Designing an antibody Fv against a MafI family immunity protein

This site sets acidic and basic side chains among nonpolar ones, across helices and adjoining loops. A binder has to cover the greasy parts without burying a charge that has no partner. The target is a MafI family immunity protein from Propionibacteriales, possibly a single domain of it. Every structure and outcome here is a computed prediction, not a laboratory measurement.

Target: MDLTSYEEIAGQLHGLLIRLDDRLPGKDITLIAEFIDANELGLALEQMADVLSEDEQPLAPDERADMLALVERMQMGNRVAGALRYCPPK

Starting Fv: VH: DVQLVESGGGLVQPGGSRKLSCAASGFTFSKYIMHWVRQAPEKGLEWVAYIGKNGKYKYYADTVKGRFTISRDNPKNTLFLQMTSLRSEDTAMYYCARDITYSPSQLDDNPVWGAGTTVTVSS VL: DIQLTQSPASLAVSLGQRVTISCRASESLGLLSLSFIQWYQQKPGQPPKLLIYANSNLASGVPARFSGSGSGTDFSLNIHPVEEDDIAMYFCQQESEESHTFGGGTKLEIK

Structure prediction before any mutation:
Amino acid sequence: MDLTSYEEIAGQLHGLLIRLDDRLPGKDITLIAEFIDANELGLALEQMADVLSEDEQPLAPDERADMLALVERMQMGNRVAGALRYCPPK
Amino acid sequence: DVQLVESGGGLVQPGGSRKLSCAASGFTFSKYIMHWVRQAPEKGLEWVAYIGKNGKYKYYADTVKGRFTISRDNPKNTLFLQMTSLRSEDTAMYYCARDITYSPSQLDDNPVWGAGTTVTVSS
Amino acid sequence: DIQLTQSPASLAVSLGQRVTISCRASESLGLLSLSFIQWYQQKPGQPPKLLIYANSNLASGVPARFSGSGSGTDFSLNIHPVEEDDIAMYFCQQESEESHTFGGGTKLEIK
């Protein structure tokens, strides 16, 4: 994955953090941002999905689609998609 | 050991009511989606309902909507199915099942099924 | 609810043969990168046993002669080579956010 792709994905993850701010605890927002800044983009998305799933936080269709698009772009398998199954529709 | 034990089955008349219980042990009950699945004699599996980890979100098969209510008591590690307006087609073995998991805290867990409890709806 | 149609309803095969069981969904099951479909085996008097999860992943303790594949609306379970221990009913299941419906089942017998 080239540098431009990392920067694009990082930007999309930061955007998701803003959009999901009301559904993520502040400690988790901090941890996810640290993962993004460290170029641990997969860990960032996994942490985001795990927290949302654990708390059964609702997701709008576009929020779910954007997270799943990142799963596909980063070739992450079924872990994140499986976790998001626990998130009810919004 | 992970275990699910259903109870509360038996013979009931059409139009009657019955509440099934499922006692869970050997795992952190509140971390899992739970299911009720039934199987009529010599028939296939039919999903009945599932309930989210904290009990807020509940989903039902079209065949039972409005008649059955799934609930859970996480402090007591117990899943419930309240059945009302029972019909002969509700006659089945009712299984309690722990869902498959994909999150890190639940990653290695296959689904777990109880042995079932039989509800027979007969006049 | 999403309807799953399995075929065939039953079959009898010789030991060592290949078996393919089909499961068709009434609407697409896929997320962008995944299909949430499971395959279960059930022997008489027992609760179901998971074989395949999320379309193609082999469950722990399940022999590699079982495999799953498919996408969109069409999914299959493959067994090769068939062994005597495989005499059972087989069910597909989908797990969308709102329903977790099963297929009608397929009975496998050995000639």
């Amino acid at each position: 994955m080239d540098l431009t792709s990392y920067e694009e994905i990082a930007g999309q993850l930061h955007g998701l953090l803003i959009r999901l701010d009301d559904r993520l605890p502040g400690k988790d927002i901090t941890l996810i941002a640290e993962f993004i800044d460290a170029n641990e983009l997969g860990l960032a998305l996994e942490q985001m999905a795990d927290v949302l799933s654990e708390d059964e936080q609702p997701l709008a269709p576009d929020e779910r689609a954007d997270m799943l698009a990142l799963v596909e772009r980063m070739q992450m398998g079924n872990r994140v998609a499986g976790a998001l199954r626990y998130c009810p529709p919004k | 050991d992970v275990q699910l034990v259903e109870s509360g089955g038996g013979l009931v008349q059409p139009g009657g009511s019955r509440k099934l219980s499922c006692a869970a042990s050997g795992f952190t009950f509140s971390k899992y989606i739970m299911h009720w699945v039934r199987q009529a004699p010599e028939k296939g599996l039919e999903w009945v309902a599932y309930i989210g980890k904290n009990g807020k979100y509940k989903y039902y098969a079209d065949t039972v909507k409005g008649r059955f209510t799934i609930s859970r008591d996480n402090p007591k590690n117990t899943l419930f199915l309240q059945m009302t307006s029972l019909r002969s087609e509700d006659t089945a073995m009712y299984y309690c099942a722990r869902d498959i998991t994909y999150s890190p805290s639940q990653l290695d867990d296959n689904p777990v099924w109880g042995a079932g409890t039989t509800v027979t709806v007969s006049s | 609810d999403i309807q799953l149609t399995q075929s065939p309803a039953s079959l009898a095969v010789s030991l060592g043969q290949r078996v393919t069981i089909s499961c068709r969904a009434s609407e697409s099951l896929g997320l962008l990168s995944l299909s949430f479909i499971q395959w279960y085996q059930q022997k008489p008097g027992q609760p179901p046993k998971l074989l395949i999860y999320a379309n193609s992943n082999l469950a722990s303790g399940v022999p590699a002669r079982f495999s799953g594949s498919g996408s969109g609306t069409d999914f299959s379970l493959n067994i090769h080579p068939v062994e005597e221990d495989d005499i059972a009913m087989y069910f597909c299941q989908q797990e969308s956010e709102e329903s977790h419906t099963f297929g009608g089942g397929t009975k496998l017998e050995i000639k």

H: and L: mark the binder's heavy and light chains, each numbered sequentially; residues without a prefix are the target's. Each trial edits the incumbent, the best design so far. The starting Fv has no reliably modelled position on the target.

Trial 1 is H:N54S + H:Y57R + L:L31F, in CDR-H2 and CDR-L1, where the old residues have no known partners. The predicted effect on binding, judged against the incumbent, is a reduction. The variant also lacks a dependable placement, so contacts cannot explain the loss.

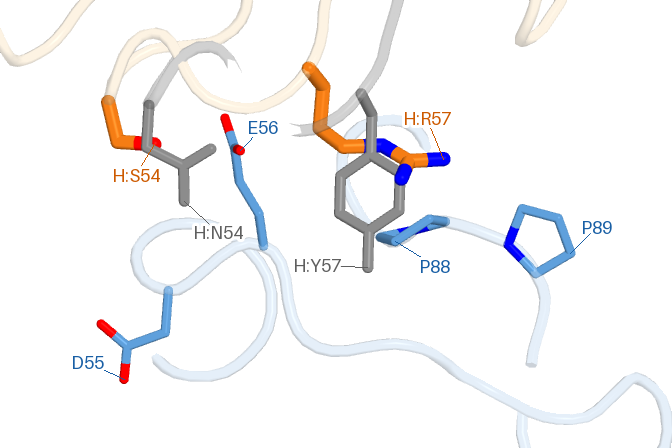
H:Y57R and H:N54S near target D55, E56, P88 and P89, with old side chains gray, new ones orange and target residues blue. In every panel, a dashed line is a polar contact in that particular model; the text counts only contacts that most of the models share.

Trial 2, H:Y57R + L:L32N + L:Y53A, replaces two aromatics and a CDR-L1 leucine, none with assignable contacts. With the incumbent as the baseline, it lowers predicted affinity. Docking stays uncertain. Both losses so far include H:Y57R, but never alone.

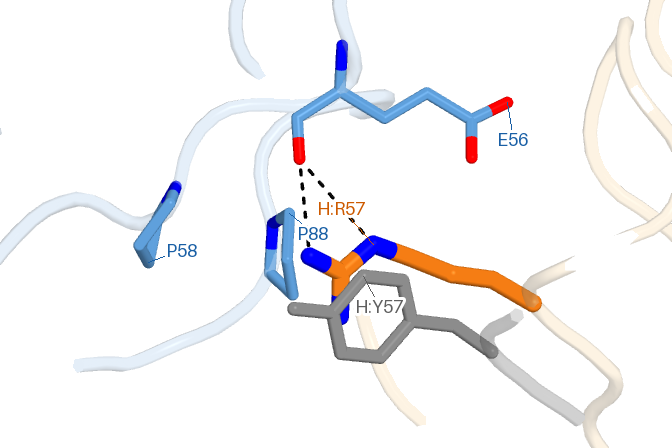
H:Y57R near target E56, P58 and P88.

Trial 3, H:G52R + L:F36V, puts a long cation in CDR-H2 and shrinks a CDR-L1 ring, again at positions without known partners. Edited this way, the binder is expected to bind less strongly. No trustworthy interface emerges to show why.

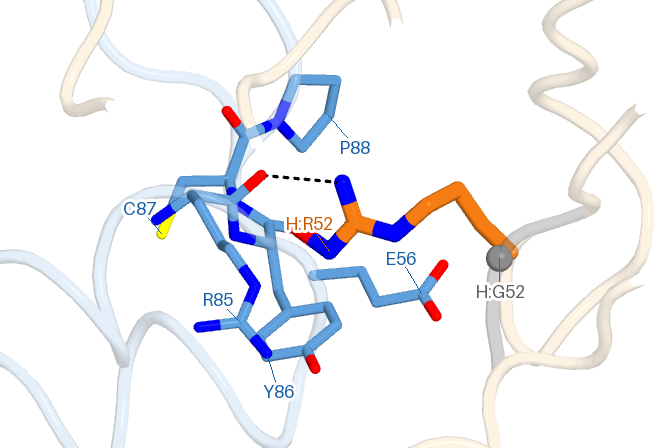
H:G52R near target E56, R85, Y86 and P88.

Trial 4 makes mild changes to unplaced residues in CDR-H1, CDR-L1 and CDR-L2: H:K31R + L:S33N + L:A54G. Set against the incumbent, the variant is predicted to bind more weakly. Its position remains unresolved, as does the cause.

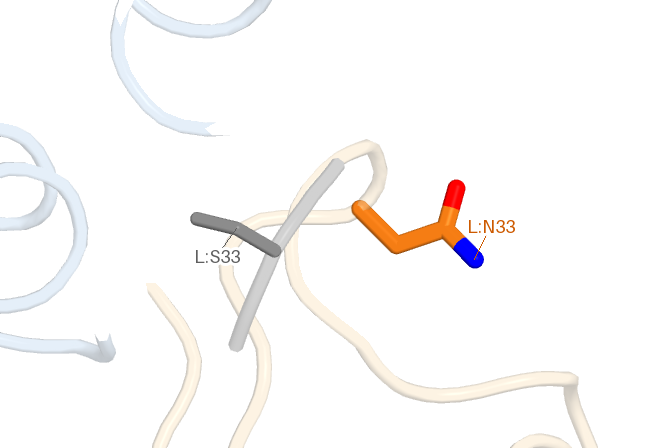
L:S33N, with the old binder overlaid on the new pose and no target residue near enough to draw.

Trial 5, H:D99E + H:P104Y + L:E97A, alters both CDR3 loops, whose contacts are undefined. What it does to modelled binding is weaken it. A longer acid, a lost proline and a deleted charge arrive together, with no firm structure to separate their effects.

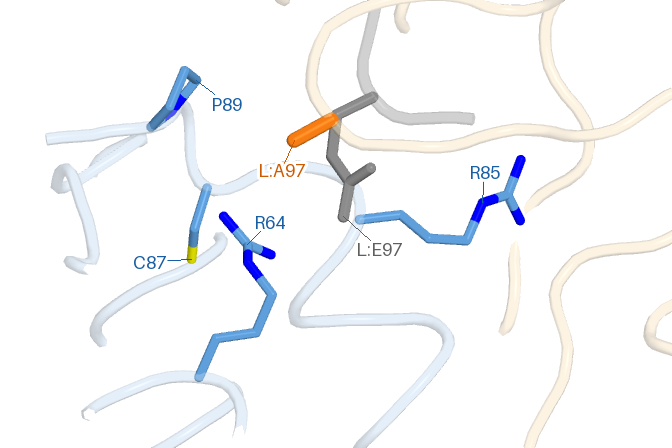
L:E97A near target R64, R85, C87 and P89.

Trial 6, H:I100L + L:L34V, exchanges aliphatic residues of unknown role in CDR-H3 and CDR-L1. The variant is predicted to perform on par with the incumbent. These conservative swaps leave the docking unsettled, and the starting Fv stays in place.

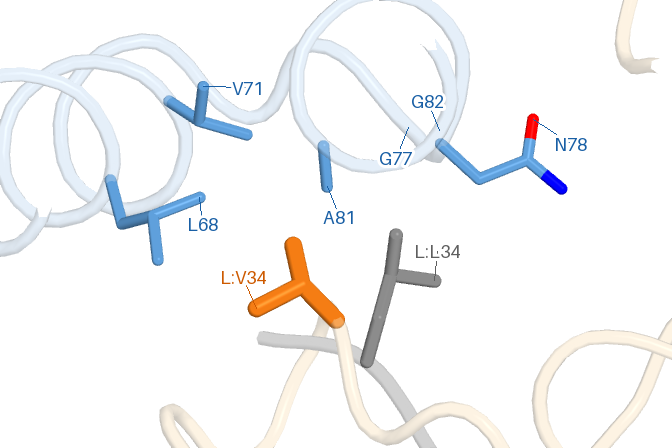
L:L34V near target L68, V71, N78 and A81.

Trial 7, H:N54S + H:P104R, changes a CDR-H2 amide and the CDR-H3 proline, neither with an established partner. The predicted effect on binding is an improvement, and the variant becomes the incumbent. An interface now takes shape. H:S54 hydrogen bonds to E56, including through backbone, while H:R104 forms a salt bridge with E46 and lies against R79 despite their like charges. A small hydroxyl and a cation both plausibly suit these acidic partners. Neither swap is isolated, and H:N54S did not rescue trial 1.

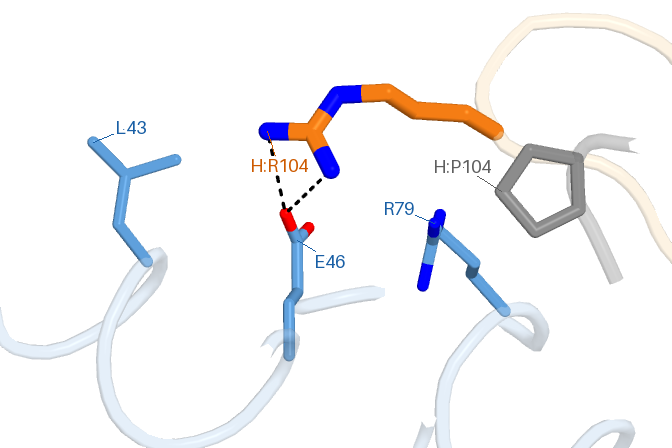
H:P104R near target L43, E46 and R79, with the old binder overlaid on the new pose.

Trial 8 is H:G52V + H:I100Y + H:R104E. H:G52 grazes E56, H:I100 brushes R85 and Y86, and H:R104 pairs with E46. Relative to the incumbent, the swaps lower computed affinity. The placement becomes unreliable again. Facing E46 with another acid may be responsible, though the added bulk at the other positions could also interfere.

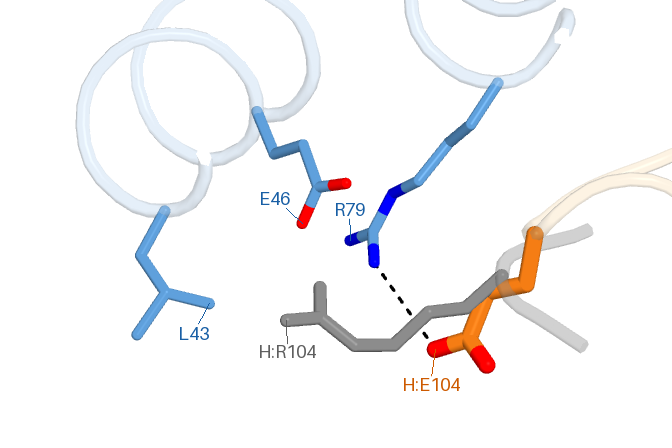
H:R104E near target L43, E46 and R79.

Trial 9 is H:S54D + L:L32V + L:E98Y. The serine hydrogen bonds to E56, the leucine just reaches E72, and the glutamate rests on P89. With these swaps, the binder is expected to bind less strongly. It loses its defined position. Repulsion between H:D54 and E56 is a reasonable guess, but the light-chain swaps may contribute.

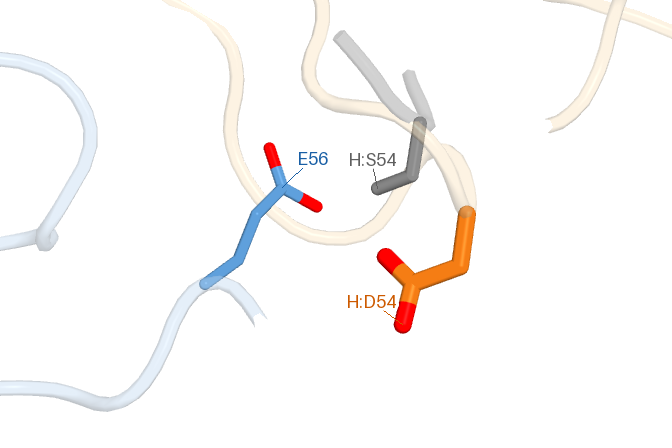
H:S54D beside target E56.

Trial 10 rebuilds CDR-H2 with H:G52Y + H:K53F + H:Y57M. The glycine skims E56, the lysine lies on Y86 and makes a backbone hydrogen bond to E56, and the tyrosine covers P88. The variant is predicted to be the weaker binder. No dependable interface survives. Adjacent new rings may crowd the loop while methionine gives up a flat face against proline, but the blame cannot be divided.

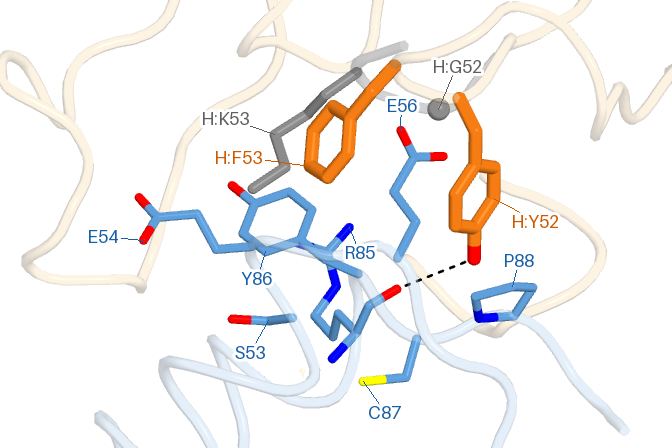
H:K53F and H:G52Y near target E54, E56, Y86 and P88.

Trial 11 is H:D99L + L:N57L. H:D99 in CDR-H3 forms a salt bridge with R85, and L:N57 in CDR-L2 is at the edge of contact with N78. What the pair does to predicted binding is weaken it. Neither leucine holds on to the target. L:E95 gains a backbone hydrogen bond to R85, but H:K53 leaves Y86, H:Y59 leaves P89 and L:L34 leaves L68. Removing the countercharge for R85 probably loosens the wider interface.

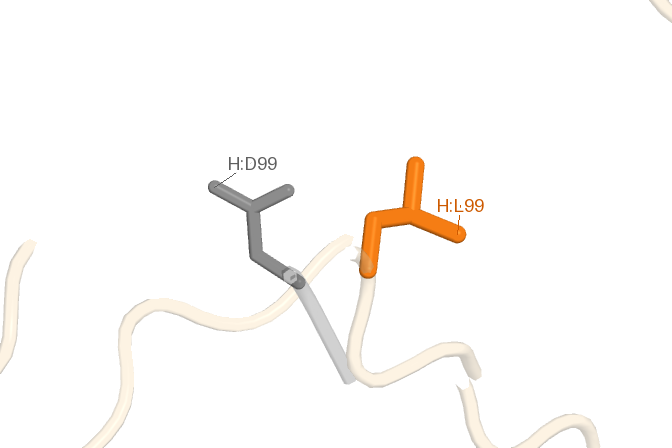
H:D99L, with the old binder overlaid on the new pose and no target residue near enough to draw.

Trial 12, H:K53G + H:Y59V, trims the CDR-H2 side chains that sit on Y86 and P89, respectively. The variant's modelled binding is about level with that of the incumbent, which stays. Glycine keeps the backbone hydrogen bond to E56, and although valine makes no lasting contact, H:Y57 takes over at P89. The retained bond and the substitute ring may explain the tolerance.

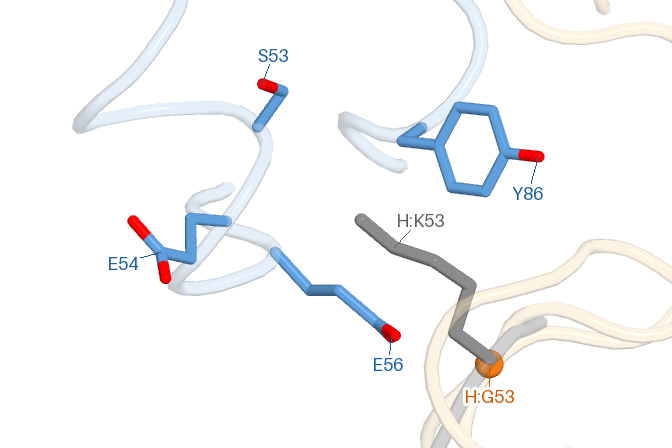
H:K53G near target S53, E54, E56 and Y86.

Trial 13 is H:S103R + L:N57D. The CDR-H3 serine has no persistent partner, and the asparagine only brushes N78. The predicted effect on binding is roughly neutral, so neither swap is kept. H:R103 finds no stable partner, while L:D57 hydrogen bonds to N78. H:K31 and H:K53 gain salt bridges with E54, and L:E97 comes off P89. New polar contacts evidently need not add up to a gain, perhaps because they replace bonds to water.

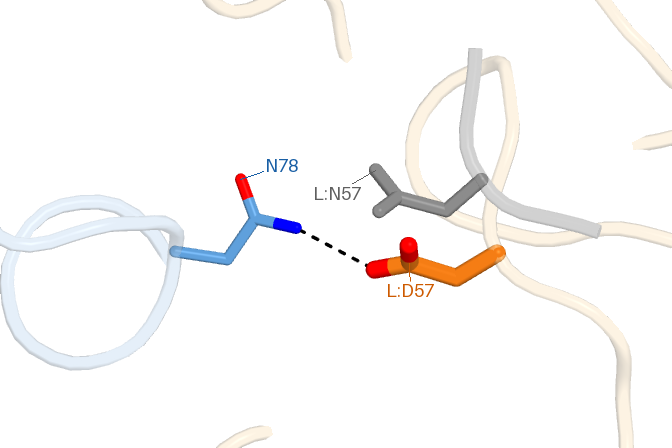
L:N57D beside target N78.

Trial 14 is H:G52F + H:S103R + L:I37M. Only the glycine touches the target, lightly, at E56. With the incumbent as the baseline, the swaps raise predicted affinity greatly, and all are carried forward. H:F52 nestles against E56, Y86, C87 and P88, H:R103 forms a salt bridge with E54, and L:M37 makes no steady contact. H:K31 also pairs with E54, H:K53 hydrogen bonds to that residue's backbone, and H:I33 gains a backbone hydrogen bond to Y86.

The phenyl ring likely fills space that glycine left empty, seating the neighboring loops. That H:S103R brought no gain in trial 13 fits this reading without proving it. Arginine, valine and even tyrosine at H:52 all appeared in losing combinations, so either the fit is exacting or their companion swaps were harmful.

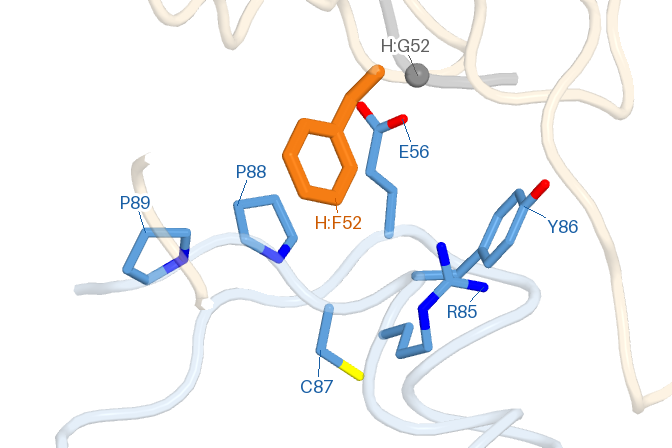
H:G52F near target E56, Y86, C87 and P88.

Trial 15 is H:I33A + L:N57D. H:I33 in CDR-H1 lies against Y86 and makes a backbone hydrogen bond to it, while L:N57 grazes N78. So edited, the binder is expected to bind far less strongly. Alanine still touches Y86 but loses the hydrogen bond, and L:D57 has no lasting partner. H:F52 slips off C87, H:K53 off Y86 and H:Y59 off P89. New salt bridges from H:K53 to E54 and H:R104 to E46, and contact between L:L34 and R64, do not compensate. Since L:N57D was tolerated in trial 13, albeit in another background, the likelier cause is the loss of isoleucine's bulk beside Y86.

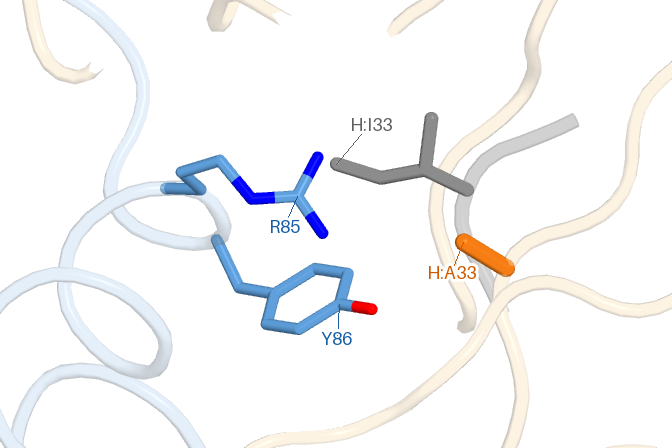
H:I33A near target R85 and Y86.

The best design overall comes from trial 14 and carries H:G52F + H:N54S + H:S103R + H:P104R + L:I37M. Its interface is modelled with confidence, and it is predicted to bind far better than the starting Fv.

Final Fv: VH: DVQLVESGGGLVQPGGSRKLSCAASGFTFSKYIMHWVRQAPEKGLEWVAYIFKSGKYKYYADTVKGRFTISRDNPKNTLFLQMTSLRSEDTAMYYCARDITYRRSQLDDNPVWGAGTTVTVSS VL: DIQLTQSPASLAVSLGQRVTISCRASESLGLLSLSFMQWYQQKPGQPPKLLIYANSNLASGVPARFSGSGSGTDFSLNIHPVEEDDIAMYFCQQESEESHTFGGGTKLEIK

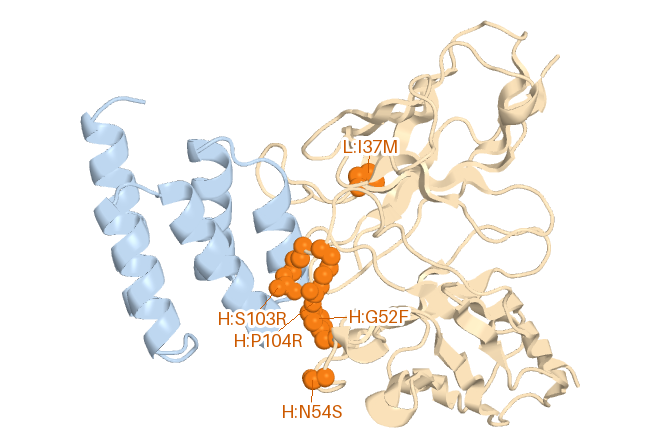
The final complex, with the target pale blue, the binder pale orange and side chains that differ from the start as orange spheres.

The predictions favor a binder that covers the target's Y86 to P89 stretch with nonpolar and aromatic side chains: isoleucine at H:33, phenylalanine at H:52, and tyrosines at H:57 and H:59, though the last seems replaceable. Around that patch they favor matched charges, with H:D99 and L:E95 on R85, L:E97 on R64, and H:K31 and H:R103 on E54. E56 takes hydrogen bonds from a small, neutral H:S54 and the CDR-H2 backbone. Along the helices, L:L34 covers L68 and V71, L:S33 hydrogen bonds to E72, and the rings of L:F36 and H:Y102 lie over G82 and R85. H:R104 is retained, but its bridge to E46 is absent from the final model.

The changes to avoid, all inferred from combined swaps, are shrinking H:I33, making H:D99 nonpolar, and placing acids at H:54 or H:104 near the target's glutamates. Extra salt bridges are not predicted to make up for looser packing around Y86.